Researcher: The target is ribosome maturation factor RimP: MLATGIQTTSLFKEYEDLLDAMGLKLVEINRLDRGMTVSVNIVILAKDTEVNVDHCAKVYRLVYPRMELQLAERDLQLEVSTPGLQRNLKDVYEFTLFVGKRVRVYDTTKEAWLSGIIQNSNDSSVTLSEVFIDDDKEMIETMVVEFASIQKAKLDYRWEDNSHGN

The starting minibinder is: MARLSDFRLLPDIEVDEDGRLVVEMEVNGNVRYRAVLEPPEDDVDVRVSSRKKGDGYELRVKYENKKSSITDRVFSLEDLEELEEEE

Modeller: All structures here, and all verdicts on whether binding rises, falls or holds, are computed rather than measured.

Researcher: Should E14->D in the binder be avoided?

Modeller: Not necessarily; it's predicted to be neutral. The shorter acid keeps the first strand's salt bridge to target R61 but sits near the like-charged target D54. The starting design remains our template.

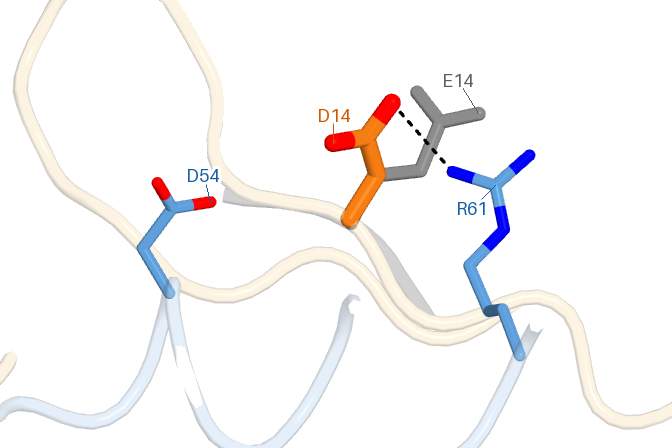
E14->D beside target D54 and R61, with the old side chain gray, the new one orange and target residues blue. These views use one predicted model apiece and draw its polar contacts as dashes; some don't hold up in repeat predictions, and the text doesn't count them.

Researcher: Does S50->N + K52->L enhance affinity over the template?

Modeller: No, predicted affinity is diminished. On the template's fourth strand, S50 hydrogen-bonds to target Y60 and K52 forms a salt bridge with target D75. Leucine cannot keep that bridge, but the mutant has no reliable placement, so the cause is uncertain.

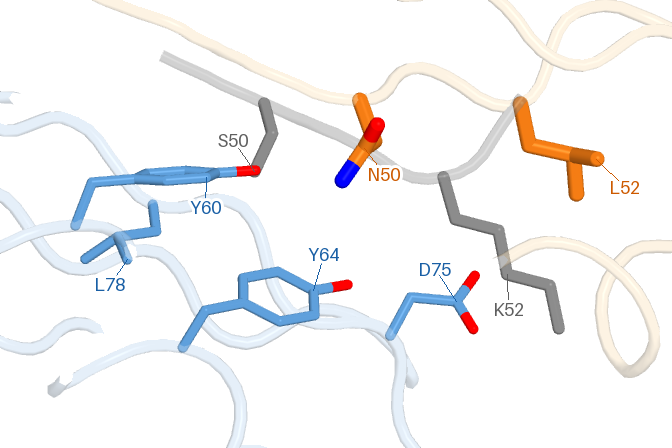
S50->N + K52->L laid onto the template's pose, with target Y60, Y64, D75 and L78.

Researcher: Should I expect R51->L to boost binding?

Modeller: No, expect a decline. Binder R51 rests against target Q77, a polar neighbour that may suit arginine better. How the mutant docks is unclear.

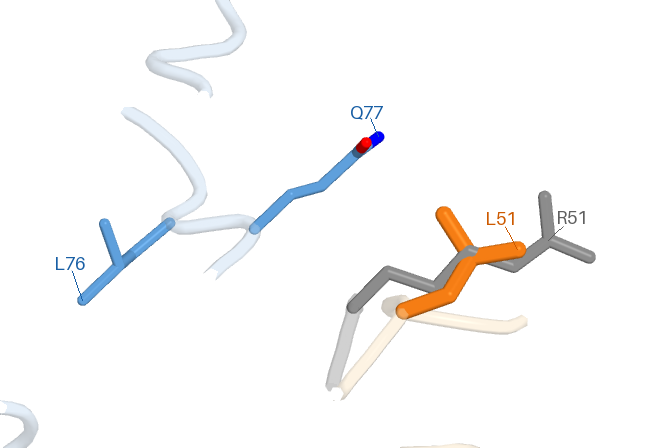
R51->L with target L76 and Q77.

Researcher: Does the D45->N + K66->Y mutant bind more tightly?

Modeller: Yes, it's predicted to, and it becomes the template. Binder D45 hydrogen-bonds to the backbone of target L85; neutral N45 bonds instead to target T82 and the G84 backbone. Binder loop residue 66 moves from target W159 to Q86. Either change could be responsible.

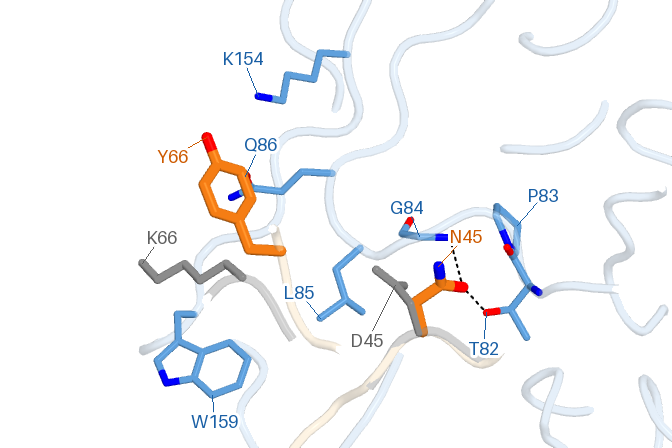
D45->N + K66->Y with target T82, G84, L85, Q86 and W159.

Researcher: Is V15->E + S50->A a poorer binder than this template?

Modeller: Yes, far poorer by prediction, with no dependable pose. Binder V15 lies against target V53 and D54, so glutamate would plausibly meet a hydrophobic surface and a like charge. Alanine also lacks the hydroxyl that binder S50 offers target Y60.

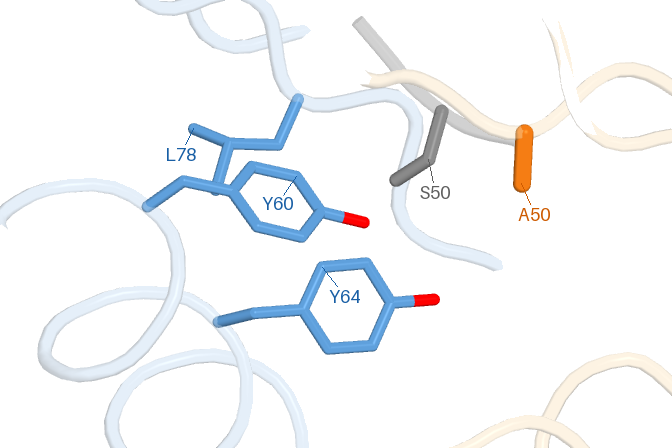
S50->A laid onto the template's pose, with target Y60, Y64 and L78.

Researcher: Any binding penalty from I13->V + V48->L + S68->G?

Modeller: None; it's a predicted bonus, and all three carry forward. Binder residue 48 keeps its backbone bond to target V80, while its side chain shifts from target Y60 to C56 and A57. Binder residue 13 keeps target A57 and picks up Y60, suggesting complementary repacking, although binder N45 loses its hydrogen bonds. Binder position 68 makes no lasting contact either way.

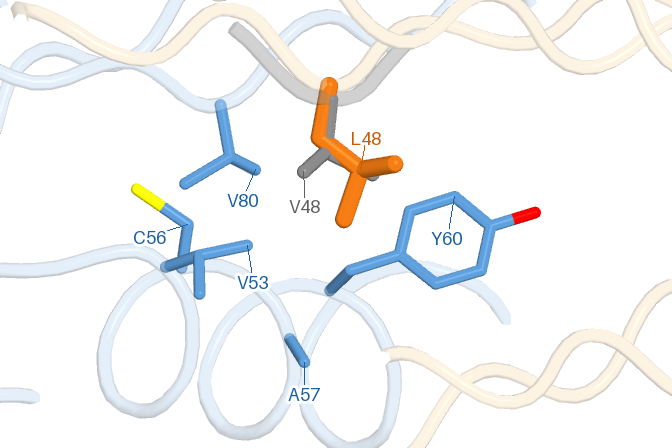
V48->L with target C56, A57, Y60 and V80.

Researcher: Should I avoid D43->L + L48->V?

Modeller: Yes, predicted binding drops sharply, leaving the docking uncertain. In the template, loop residue D43 hydrogen-bonds to target H164, and L48 reaches target C56 and A57. Losing the polar group, the reach or both may matter.

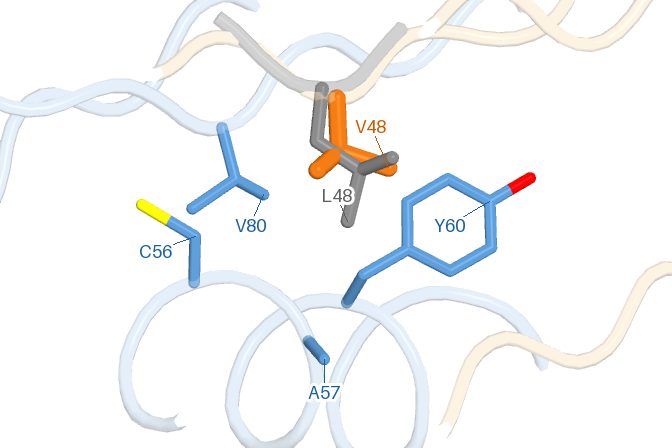
L48->V with target C56, A57, Y60 and V80.

Researcher: Does the E14->F mutant show enhanced affinity?

Modeller: Yes, computed affinity is enhanced, making this the template. Binder E14 leans on target R61, whereas the ring only grazes target A57 and R61. The contacts don't explain the gain.

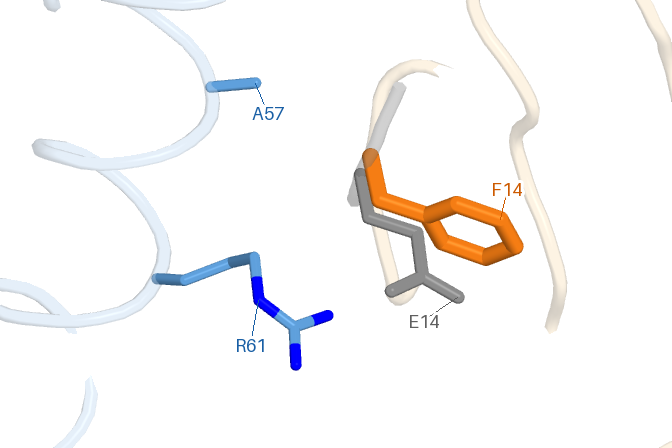
E14->F with target A57 and R61.

Researcher: Should I expect a boost from V44->A + L59->F?

Modeller: Yes, a boost is predicted, and both are kept. On the binder's fifth strand, residue 59 meets target Y60 before and after, perhaps fitting better as an aromatic ring. Binder loop residue 44 trades a faint contact with target L85 for one with T82, and binder P40 gains target V53. Neither change is tested alone.

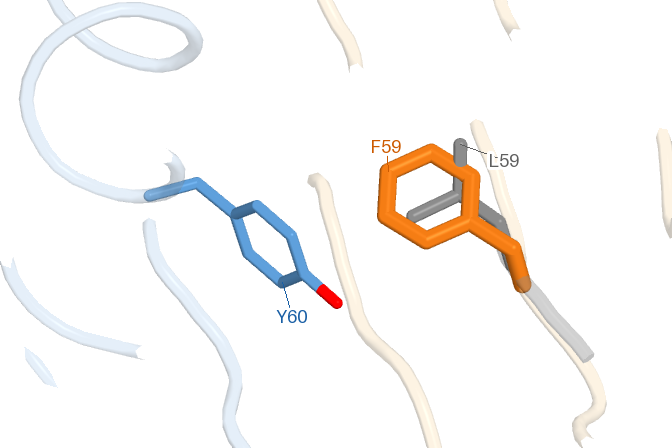
L59->F with target Y60.

Researcher: Does D43->V + K52->R bind RimP more tightly than the template?

Modeller: No, predicted binding is essentially unchanged, so the template stays. Arginine preserves a positive side chain against target D75. Binder residue 43 gives up its contact with target L85, while binder A44 and Y66 pick it up.

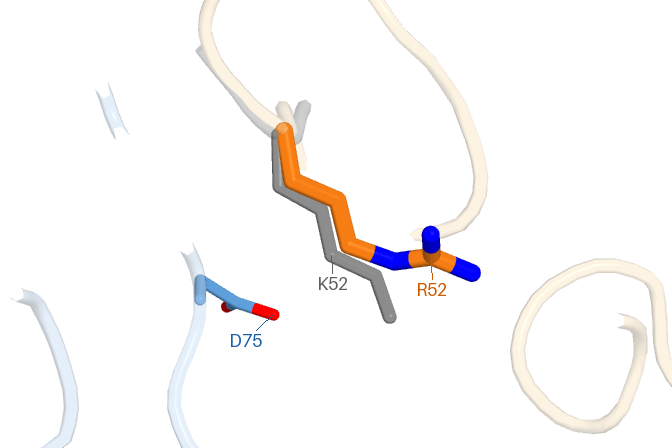
K52->R with target D75.

Researcher: Is the L4->M + Y66->Q mutant a poorer binder?

Modeller: Yes, it's modelled as poorer. The binder's helix residue 4 loses target L69, and its residue 66 exchanges packing against target Y157 for a glancing contact with Q86. Either loss could account for it.

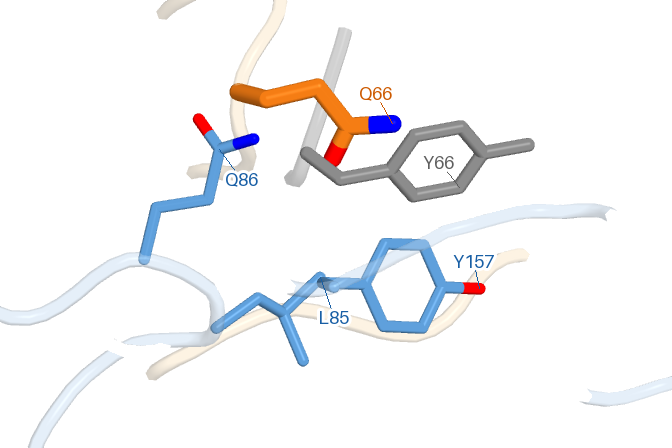
Y66->Q, with the template laid onto the new pose, near target L85, Q86 and Y157.

Researcher: Any penalty from V46->T + Y66->S?

Modeller: Yes, a predicted penalty. Threonine keeps valine's backbone bonds to target T82 and its contacts with target V53 and C56, but brings a hydroxyl to that nonpolar patch. Serine only brushes target Y157, where tyrosine packs. Both may cost something.

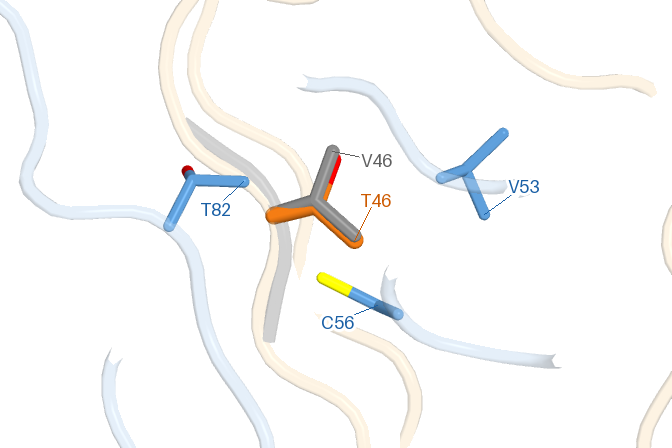
V46->T with target V53, C56 and T82.

Researcher: Should P11->L + P39->I + V46->T be avoided?

Modeller: Yes, computed binding drops. Binder residues 11 and 46 keep their contacts, the former with target Y60. Binder I39 gains target V53, but binder P40 and Y63 lose it. Threonine again accompanies a decline, though it is never isolated.

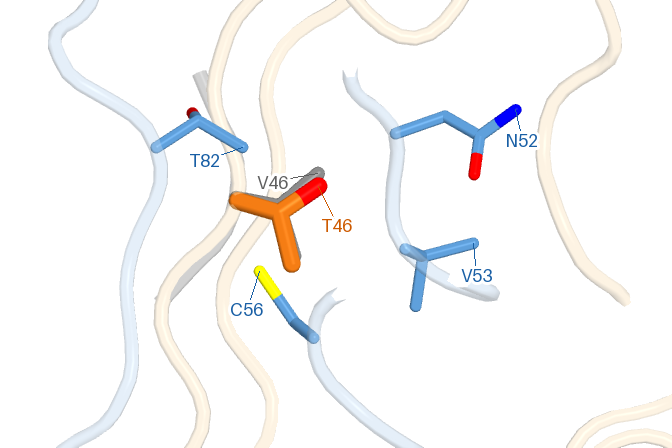
V46->T with target N52, V53, C56 and T82.

Researcher: Does N45->L + R47->Q enhance affinity?

Modeller: No, modelled affinity is diminished. Binder residue 45 leaves target T82 and G84 for V53 and C56, apparently displacing binder V46. Binder residue 47 swaps its salt bridge to target E79 for a hydrogen bond and loses target S81.

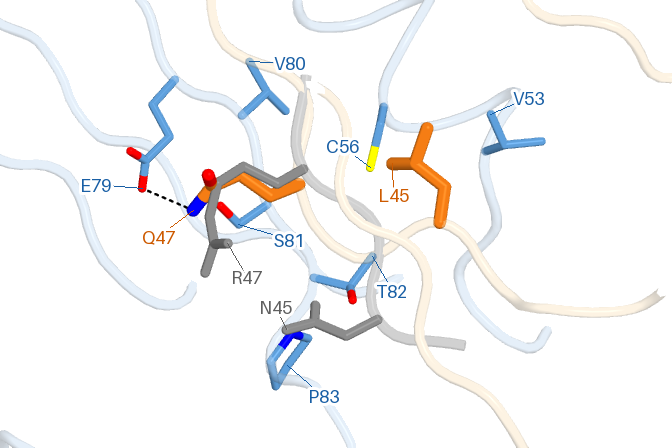
N45->L + R47->Q with target V53, C56, E79, S81 and T82.

Researcher: Should I expect R3->Q + D12->N + A44->I to boost binding?

Modeller: No, expect a steep decline. Neutralizing binder D12 removes its salt bridge to target R61, a plausible contributor, and binder Y63 loses target V53. Before and after, binder residue 3 has no stable contact and residue 44 only skims target T82, though neither change can be excluded.

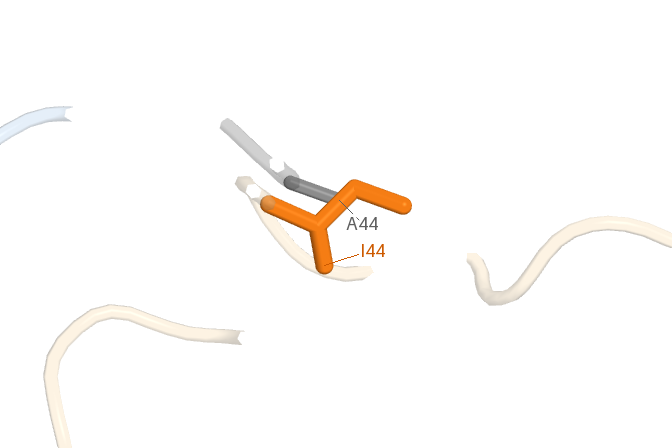
A44->I, with no target residue close enough to draw.

Researcher: Does L48->R + S49->F + Y66->W bind more tightly?

Modeller: No; predicted binding is far weaker, and the pose differs. Binder R48 pairs with target E79, formerly beside binder S49, while F49 takes over the contact with target C56 and the backbone bond to V80. This suggests the strand slips to keep charge off the nonpolar patch. Binder W66 makes a backbone bond to target Y157 and touches H164.

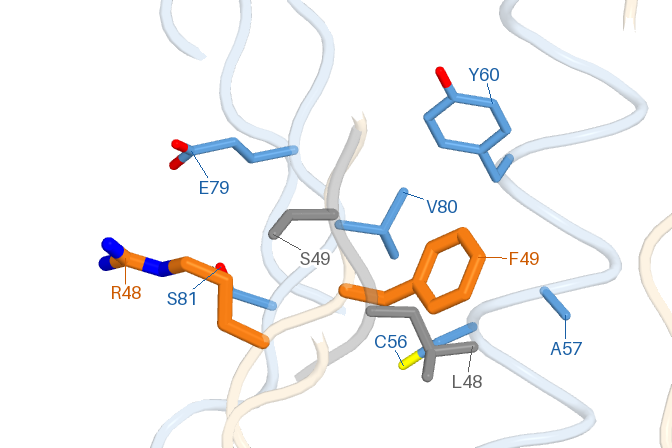
L48->R + S49->F, with the template laid onto the new pose, near target C56, A57, Y60, E79 and V80.

Researcher: Which design is best overall?

Modeller: The template carrying I13->V + E14->F + V44->A + D45->N + V48->L + L59->F + K66->Y + S68->G. It is predicted to bind far better than the start, with a confidently modelled interface.

Its sequence is: MARLSDFRLLPDVFVDEDGRLVVEMEVNGNVRYRAVLEPPEDDANVRLSSRKKGDGYEFRVKYENYKGSITDRVFSLEDLEELEEEE

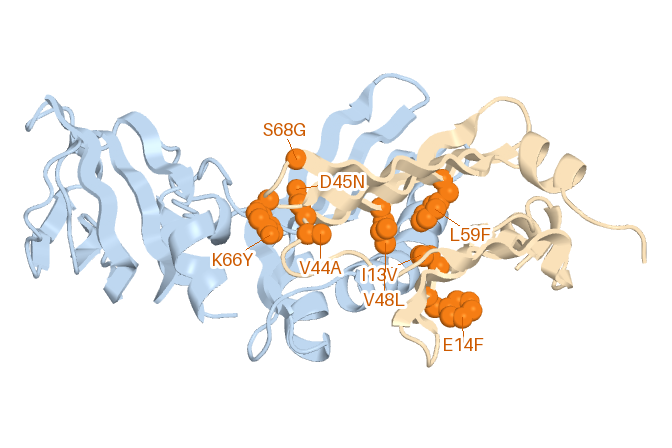
The final complex, target pale blue and binder pale orange, with side chains that differ from the start as orange spheres.

Researcher: What does this target want from a binder?

Modeller: The predictions favor a strand whose residues 46, 48 and 50 pair by backbone with target T82, V80 and L78. Facing the target's helix, they favor nonpolar V46 and L48 against the target's V53, C56 and A57 patch, and small, polar S50 at target Y60. Along the strand, binder R47, R51 and a basic residue 52 meet target E79, Q77 and D75, with polar N45 beside target T82.

Around that core, the favored binder sets V13 and V15 against the helix, aromatic F14, F59 and Y66 by target R61, Y60 and Y157, and acidic D12 opposite target R61.

The predictions argue against polar or charged side chains at binder 15, 46 and 48, leucine at 45 or 51, and losing the acid at 12 or the ring at 66. Most of these lessons are inferred from combined changes; only those at 14 and 51 rest on single ones.